# Editing an antibody Fv against a tetratricopeptide repeat protein

Target, a tetratricopeptide repeat protein: MNIEALECMLAAGKDGALLCFGLGKGWLDAGNPVRAATHLGRCVVLDPQYSAAWKLLGKAWLASGQPQAAREAWQRGLSVAGSKGDQQARKEMQVFLRRLDREQADLAKAG

Starting Fv: VH: QVQLVQSGAEVKKPGASVKVSCKAFGYTFTDYYMHWVRQAPGQGLEWVGWIDPEDGETNYAQKFQGRVTMTRDTSISTAYMELSRLRSDDTAVYYCARSTSLLQIPNIWGQGTMVTVSS VL: DIQMTQSPSSVSASVGDRVTIACRASESIGRTVNWYQQRPGKAPQLLIYAASNLLSGVPSRFSGSGSGTDFTLTINSLQPEDFATYYCQQNLGGRYTFGGGTKLEIK

Co-folded model of the target and the binder:
């Protein structure tokens, strides 16, 4: 997916959850989690039932050094996936939440 | 206490192979990638690759493709790096380093293993 | 693999000085840069991850910044324990490259 083409569509006033998801995934794959979190944050405002967007938003926040924002995103995504019966998304975000506690402990011990 | 303990120093001739071990303590070995990083005397750090101990998946730096093999034995929480067809510029300290579990950032290091390659 | 060019290769400074170390990636890597400190004879220690996030326990005189291809590590009010070698390291896409290092020496 061409990030520049998607950004042009956004600048031209094209707006929707699918476009924001594409931009979020594109920026995350390109190693810019801050921009990814901006777009994924908008994506979940436009479509709060978008389980995959909550999952990637948490990943983007964690890579941006915002573990509390990542936790909140995955907790919300867990609730959404549960209410939709999306067992795979539910299991994935449960794993991420358990690993987040471990990750924060590991990063705290580096001092 | 999380700790990585590496095997002792090695002296090898050009053309030989070396296998360095890294035993993990104090954590669930299969939950974290293990990296290998080397440092030639007086030189900088050079990433060699990583292994996922859960399934044995590896990823190697391009310059080491075809010469390095990373393995693990989960029953004894030990990772291995084998480098073949050694040459004098492979002389270095070889570190193992455990990553963080989600971001995969090396943050816990072994003490290093000196490998000397000389005629 | 992505190249990381670090400058300067060495710097001589006094306690209390401000030091800035630069790192440039051969292609855009967003913010996927980590910084390490290595004291002589010791293994490296992680200081900063994702360009600007300090590990817990790292003194606030250390800071990181940058995005895309250009990154910096800044040490404000240098202390005696800060004389070491510093490395940047990229980790885009599950692949890793270190910069060449910057040796910080006491003047």
């Amino acid at each position: 997916m061409n990030i520049e083409a998607l950004e042009c569509m956004l600048a031209a006033g094209k707006d929707g959850a699918l476009l924001c998801f594409g931009l979020g995934k594109g920026w995350l794959d390109a190693g810019n989690p801050v921009r990814a979190a901006t777009h994924l944050g908008r994506c979940v405002v436009l479509d709060p039932q978008y389980s995959a967007a909550w999952k990637l938003l948490g990943k983007a926040w964690l890579a941006s050094g915002q573990p509390q924002a990542a936790r909140e995103a995955w907790q919300r995504g867990l609730s959404v996936a549960g209410s939709k019966g999306d067992q795979q998304a539910r299991k994935e975000m449960q794993v991420f939440l358990r690993r987040l506690d471990r990750e924060q402990a590991d990063l705290a011990k580096a001092g | 206490q999380v700790q990585l303990v590496q095997s002792g120093a090695e002296v090898k001739k050009p053309g030989a192979s070396v296998k360095v071990s890294c035993k993990a303590f104090g954590y669930t070995f299969t939950d974290y990638y293990m990296h290998w990083v080397r440092q030639a005397p007086g030189q900088g750090l050079e990433w060699v690759g990583w292994i996922d101990p859960e399934d044995g998946e590896t990823n190697y730096a391009q310059k080491f493709q075809g010469r390095v093999t990373m393995t693990r034995d989960t029953s004894i929480s030990t990772a291995y790096m084998e480098l073949s067809r050694l040459r004098s510029d492979d002389t270095a300290v070889y570190y193992c380093a455990r990553s963080t579990s989600l971001l995969q950032i090396p943050n816990i290091w072994g003490q290093g293993t000196m490998v000397t390659v000389s005629s | 693999d992505i190249q990381m060019t670090q400058s300067p290769s060495s710097v001589s400074a006094s306690v209390g000085d401000r030091v800035t170390i630069a790192c440039r990636a051969s292609e855009s890597i967003g913010r996927t840069v980590n910084w390490y400190q290595q004291r002589p004879g010791k293994a490296p220690q992680l200081l900063i991850y994702a360009a600007s996030n300090l590990l817990s326990g790292v003194p606030s005189r250390f800071s990181g910044s940058g995005s895309g291809t250009d990154f910096t590590l800044t040490i404000n009010s240098l202390q005696p324990e800060d004389f070491a070698t510093y490395y940047c390291q990229q980790n885009l896409g599950g692949r890793y490259t270190f910069g060449g290092g910057t040796k910080l020496e006491i003047k």

The site is mostly helical. The heavy chain's CDR-H3 lies against target L62, W74, R99, E103 and L107, while the light chain reaches target L107, A108 and the loop at G31.

HC and LC mark the binder's heavy and light chains, numbered sequentially rather than by an antibody scheme. All structures and binding outcomes here are computed, not measured. Each variant is made from, and compared with, the running best, initially the starting Fv.

## LC G30H

LC G30, in CDR-L1, grazes target A30, G31 and N32. Would you expect G30H to loosen the binder's hold?

Result: Yes, the predicted hold loosens, and the edit is dropped. No reliable pose emerges; perhaps the loop needs glycine's small size or flexibility.

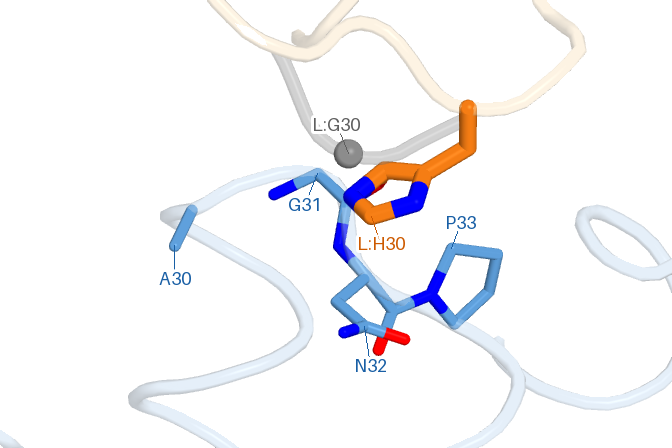
LC G30H beside target A30, G31, N32 and P33, with the old side chain gray, the new one orange and target residues blue. Only one of the repeated predictions is pictured each time, with dashes for its possible hydrogen bonds; only those that persist from model to model count as bonds in the text.

## HC L102M, HC Q104R and LC S56L

In CDR-H3, HC L102 rests against target L62, W74 and R99 and hydrogen-bonds through its backbone to E103; HC Q104 has no steady partner. LC S56, in CDR-L2, touches target A108. Assume L102M, Q104R and S56L are introduced. Is binding predicted to drop?

Result: No, it's predicted to rise, and all three edits carry forward. HC M102 keeps leucine's contacts and adds packing against target F96, L100 and E103, suggesting that flexible methionine fits this largely hydrophobic patch. HC R104 only brushes target E103. LC L56 lies along target A108 to A110 and forms a backbone hydrogen bond with L107.

The pose shifts, bringing LC R31 and T32 onto target S64 while breaking the links from HC Y32 and R98 to target R102 and D106. No single edit can take the credit.

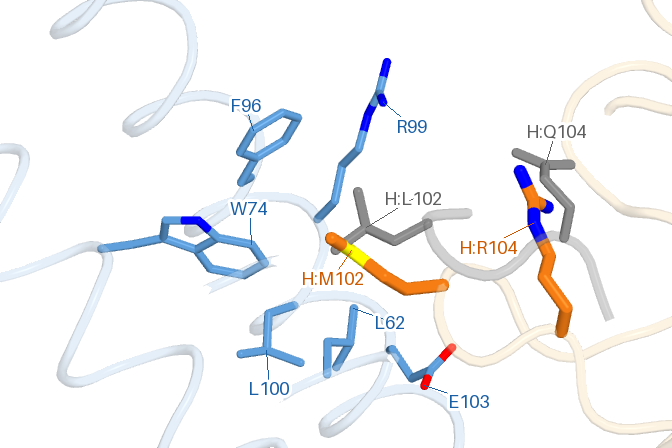
HC L102M and Q104R with target L62, W74, F96, R99, L100 and E103.

## LC G30Q and LC L56H

LC G30 now skims target V34 and S64, and LC L56 contacts target L107 to A110. Do G30Q and L56H favour binding or disfavour it?

Result: They strongly disfavour predicted binding and are discarded. The pose is uncertain; losing glycine again may matter, but neither edit is isolated.

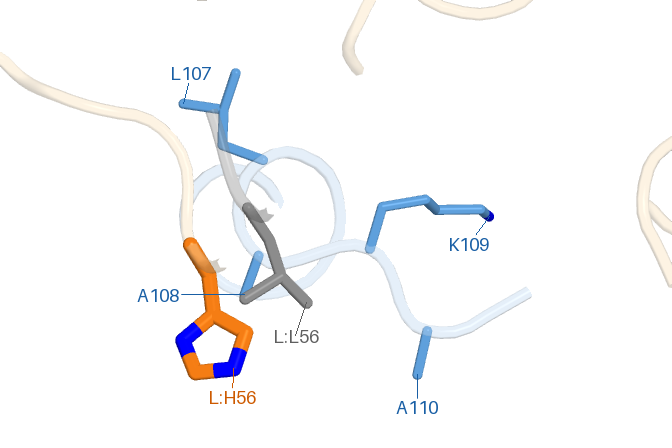
LC L56H with target L107 to A110.

## HC T100R and LC R31H

HC T100, in CDR-H3, hydrogen-bonds to target E103 and touches L107. LC R31, in CDR-L1, pairs backbones with target S64 and lies against G65 and Q66. What are T100R and R31H likely to do to binding?

Result: They are predicted to diminish it greatly, so the running best stands. No dependable pose forms, and either edit could be disturbing a hydrogen-bonded contact.

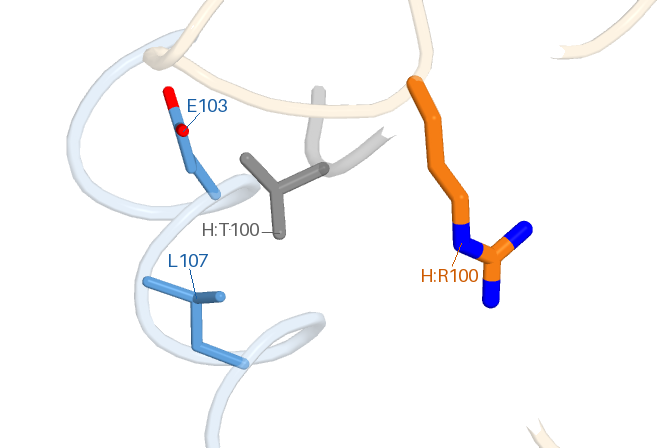
HC T100R with target E103 and L107.

## LC R31N

LC R31 still contacts target S64, G65 and Q66. Should R31N be avoided?

Result: Yes, predicted binding drops sharply, and arginine stays. The pose is unresolved, but asparagine may be too short to cover this target loop.

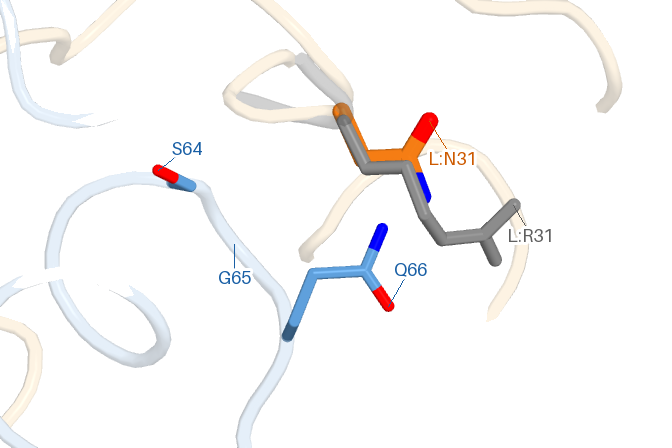
LC R31N with target S64, G65 and Q66.

## HC N107Q and LC T32S

HC N107, in CDR-H3, grazes target L107 and G111. LC T32, in CDR-L1, sits against target S64. Would you expect N107Q with T32S to loosen the hold?

Result: Yes, the modelled hold loosens greatly, and neither edit is kept. Both are chemically conservative, and without a trustworthy pose the contacts offer no explanation.

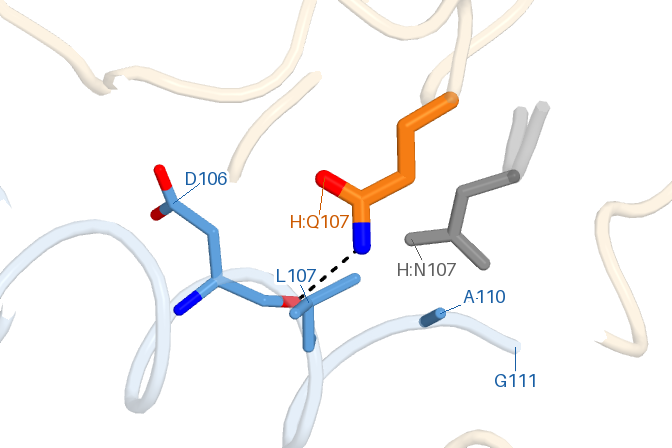
HC N107Q with target D106, L107, A110 and G111.

## HC D31E

HC D31, in CDR-H1, has no steady target contact. Assume D31E is introduced. Is binding predicted to drop?

Result: No, it's predicted to rise, and the edit joins the running best. HC E31 forms a salt bridge with target R102, probably because the extra methylene extends its reach. HC R98 regains its bridge to target D106, and HC S101 adds contacts with target R102 and D106.

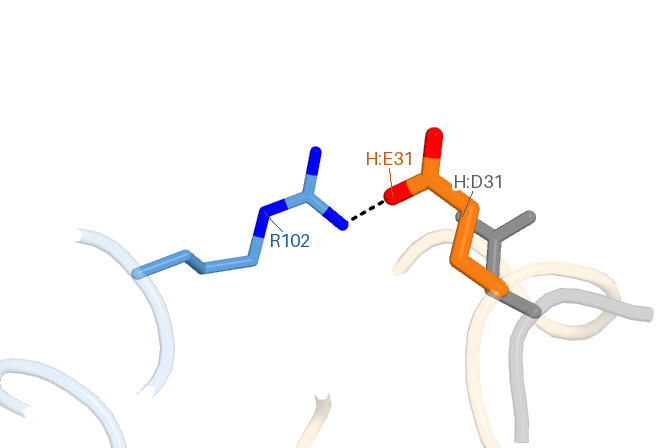
HC D31E with target R102.

## LC L56Q

In the running best, LC L56 now touches only target A108. Does L56Q favour binding or disfavour it?

Result: Neither, the prediction suggests, so leucine stays. Glutamine makes the same contact, which apparently needs no hydrophobic side chain.

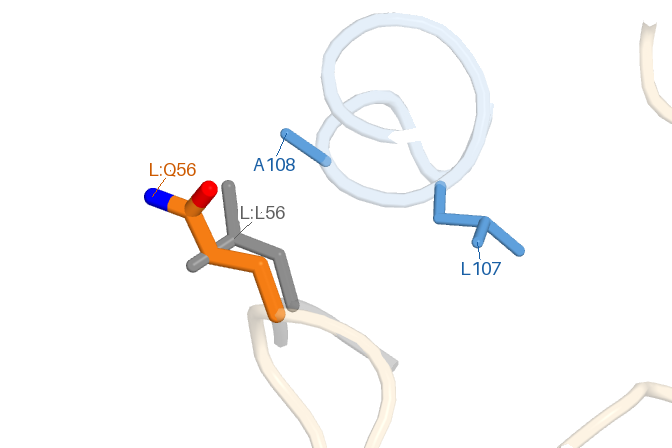
LC L56Q with target L107 and A108.

## HC L103F and LC T32S

HC L103, in CDR-H3, nestles against target L62 and E103, its backbone hydrogen-bonding to the latter. LC T32 meets target S64. What are L103F and T32S likely to do to binding?

Result: A large loss is predicted, and both are rejected. No convincing pose appears. Phenylalanine may be too bulky, but both variants containing LC T32S fare badly, so threonine's methyl group could matter too.

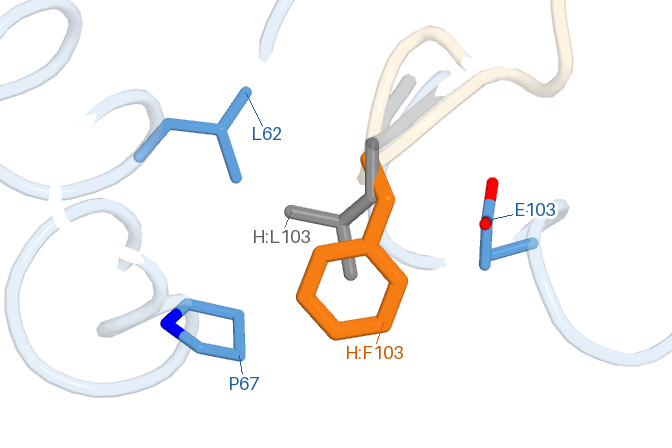
HC L103F with target L62, P67 and E103.

## LC G93N

LC G93, in CDR-L3, makes no lasting target contact. Should G93N be avoided?

Result: No, it boosts predicted binding and carries forward. LC N93 touches target G31 and hydrogen-bonds to its backbone, plausibly adding a foothold at the site's edge.

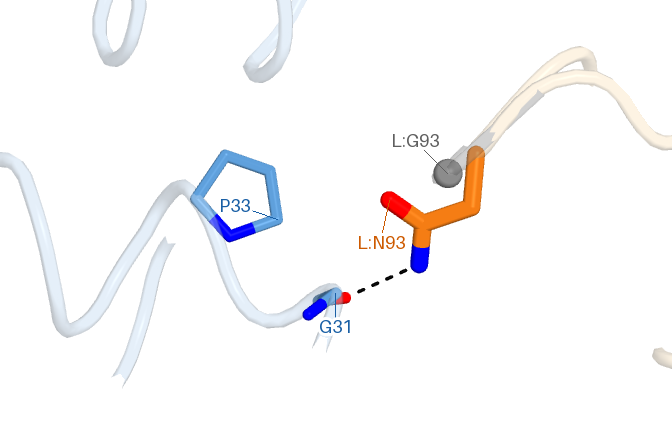
LC G93N with target G31 and P33.

## HC T100E

HC T100 hydrogen-bonds to target E103 and fits against both E103 and L107. Would you expect T100E to loosen the hold?

Result: Yes, the predicted hold is far looser, so threonine stays. The binder docks differently, leaving HC E100 without a steady partner. Extra length and repulsion from target E103 may both contribute.

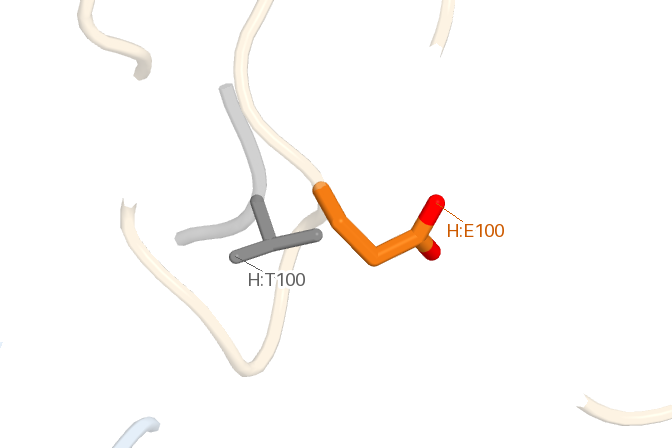
HC T100E, with the old binder laid onto the new pose and no target residue close enough to draw.

## LC L56S

LC L56 rests on target A108. Assume L56S restores the starting serine. Is binding predicted to drop?

Result: No, it's predicted to stay about level, and the running best is unchanged. Serine also touches target A108, suggesting that leucine adds little at this stage.

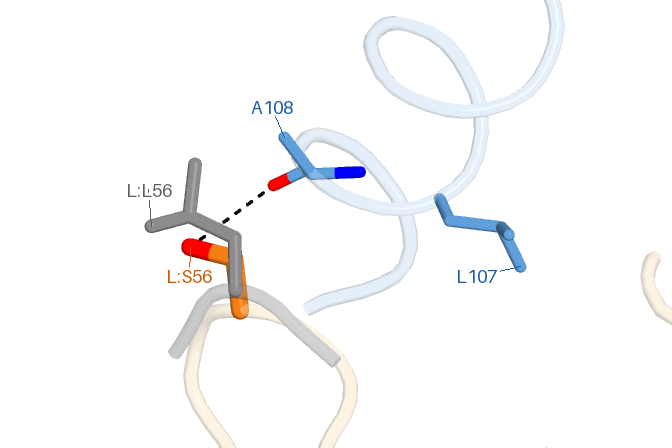
LC L56S with target L107 and A108.

## HC M102T and LC G30R

HC M102 contacts target L62, W74, F96, R99, L100 and E103, while LC G30 skims target V34 and S64. Do M102T and G30R favour binding or disfavour it?

Result: They heavily disfavour computed binding and are dropped. In a different pose, HC T102 meets target L107 instead, and LC R30 just brushes target S64. Threonine seems too short for methionine's patch, though replacing glycine may also hurt.

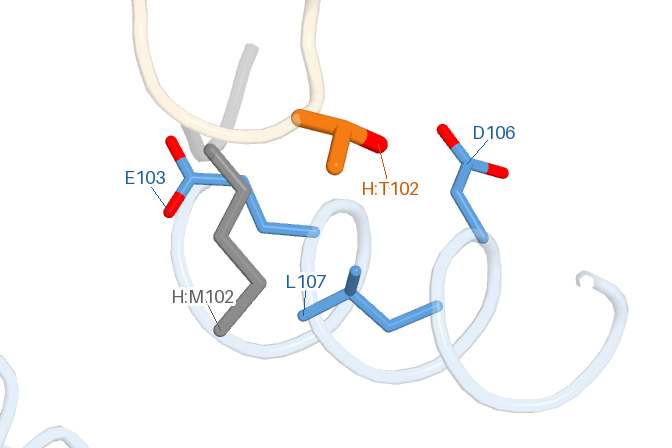
HC M102T near target E103, D106 and L107, with the old binder laid onto the new pose.

## LC L56I

LC L56 still leans on target A108. What's L56I likely to do to binding?

Result: Likely nothing, by the prediction, and leucine remains. Isoleucine keeps the contact, so branching seems unimportant here.

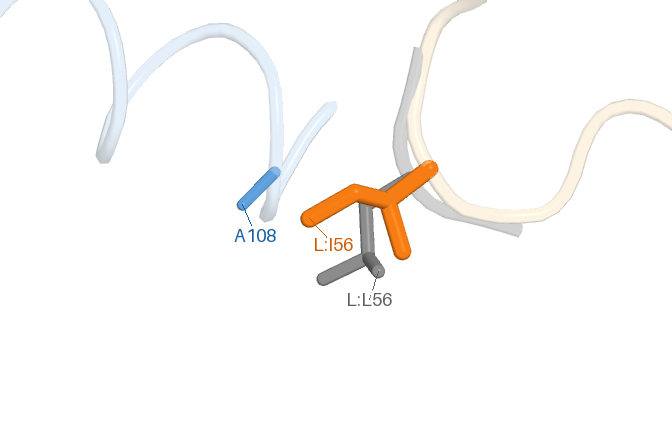
LC L56I with target A108.

## LC L55V and LC L56G

In CDR-L2, LC L55 touches target L107 and LC L56 touches target A108. Should L55V with L56G be avoided?

Result: No, the pair boosts predicted binding and is kept. LC V55 meets target A110, LC G56 forms a backbone hydrogen bond with target L107, and HC L103 gains target P67. Smaller residues may let the loop settle closer, though neither edit is tested alone.

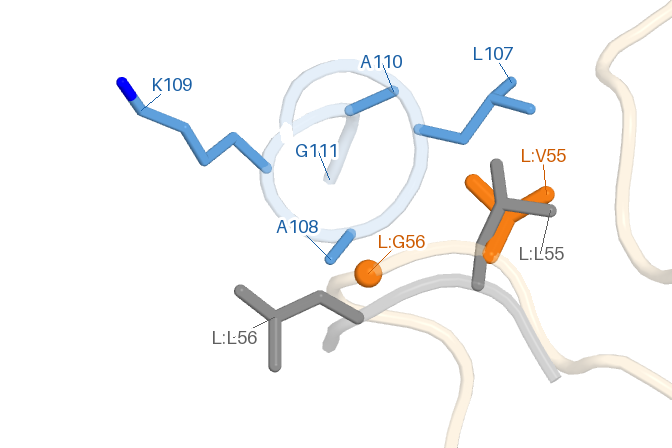
LC L55V and L56G with target L107 to G111.

## HC S101T

HC S101, in CDR-H3, hydrogen-bonds through its backbone to target E103. Would you expect S101T to loosen the hold?

Result: No, the predicted hold is about the same, and serine stays. HC T101 only grazes target R99 and E103; the contacts don't explain why losing the bond costs so little.

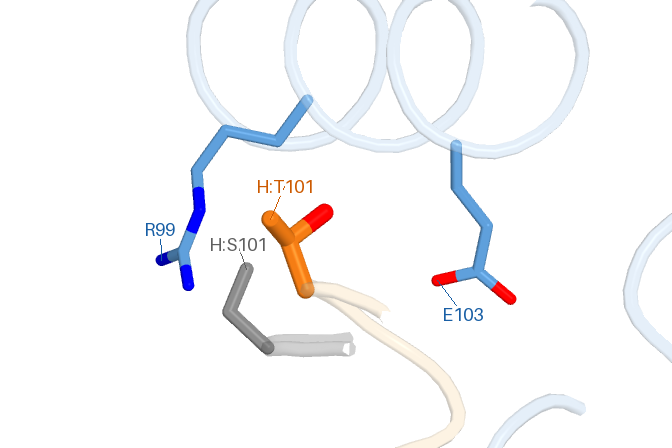
HC S101T with target R99 and E103.

## HC T100R

HC T100 retains its hydrogen bond to target E103 and its packing against E103 and L107. Assume T100R is introduced alone. Is binding predicted to drop?

Result: Yes, it's predicted to drop steeply, and the edit is discarded. The pose changes, and HC R100 finds no steady contact. Since both charges fare badly here, threonine's compact shape and hydroxyl are probably what count.

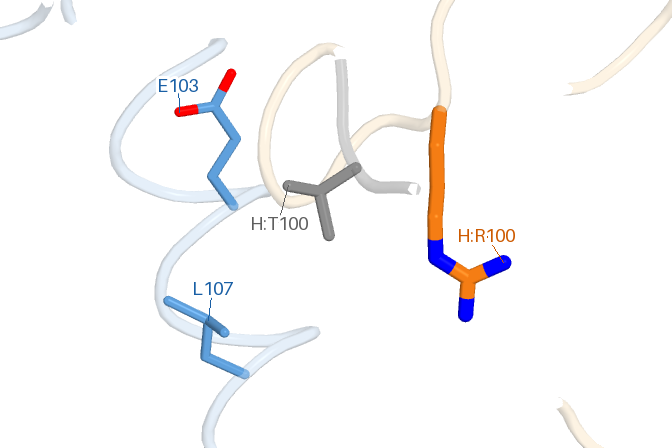
HC T100R with target E103 and L107.

## The final design

The overall best is the variant that adds LC L55V and L56G to HC D31E, L102M and Q104R and LC G93N. Its predicted binding is far better than the starting Fv's, with a confidently modelled interface.

Final Fv: VH: QVQLVQSGAEVKKPGASVKVSCKAFGYTFTEYYMHWVRQAPGQGLEWVGWIDPEDGETNYAQKFQGRVTMTRDTSISTAYMELSRLRSDDTAVYYCARSTSMLRIPNIWGQGTMVTVSS VL: DIQMTQSPSSVSASVGDRVTIACRASESIGRTVNWYQQRPGKAPQLLIYAASNLVGGVPSRFSGSGSGTDFTLTINSLQPEDFATYYCQQNLNGRYTFGGGTKLEIK

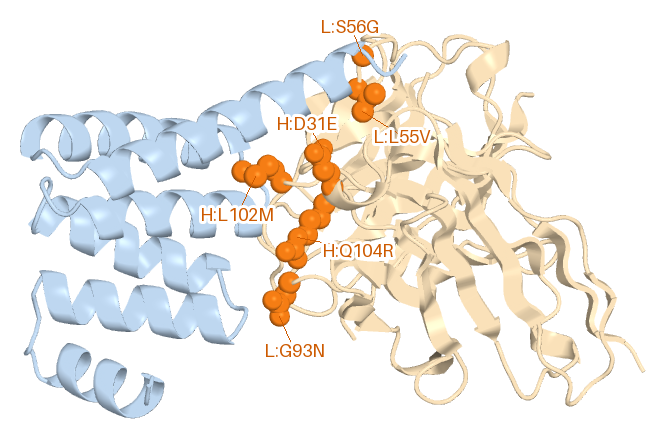
The whole final complex, with the target pale blue, the binder pale orange and side chains that differ from the start as orange spheres.

## What this target wants

The predictions favour a CDR-H3 that grips target E103 with hydrogen bonds from HC T100 and the backbone of HC 101 to 103. They point to a small hydroxyl side chain at HC 100. Flexible, hydrophobic methionine at HC 102 appears to suit target L62, W74, F96 and L100, with leucine alongside at HC 103, although these two positions are only edited in combinations.

On the light chain, they favour long R31 and compact T32 against target S64 to Q66, polar N93 near target G31, and the small V55 and G56 pair near target L107 to A110. Framework LC Y49 also holds target Q104 and L107. Glutamate is favoured at HC 31, though neither its salt bridge nor the LC N93 hydrogen bond persists in the final model.

The predictions argue against long, charged residues at HC 100 and asparagine at LC 31, and every variant replacing LC G30 fares worse. HC M102T, L103F and N107Q and LC R31H, T32S and L56H warrant caution, but their evidence comes only from paired edits.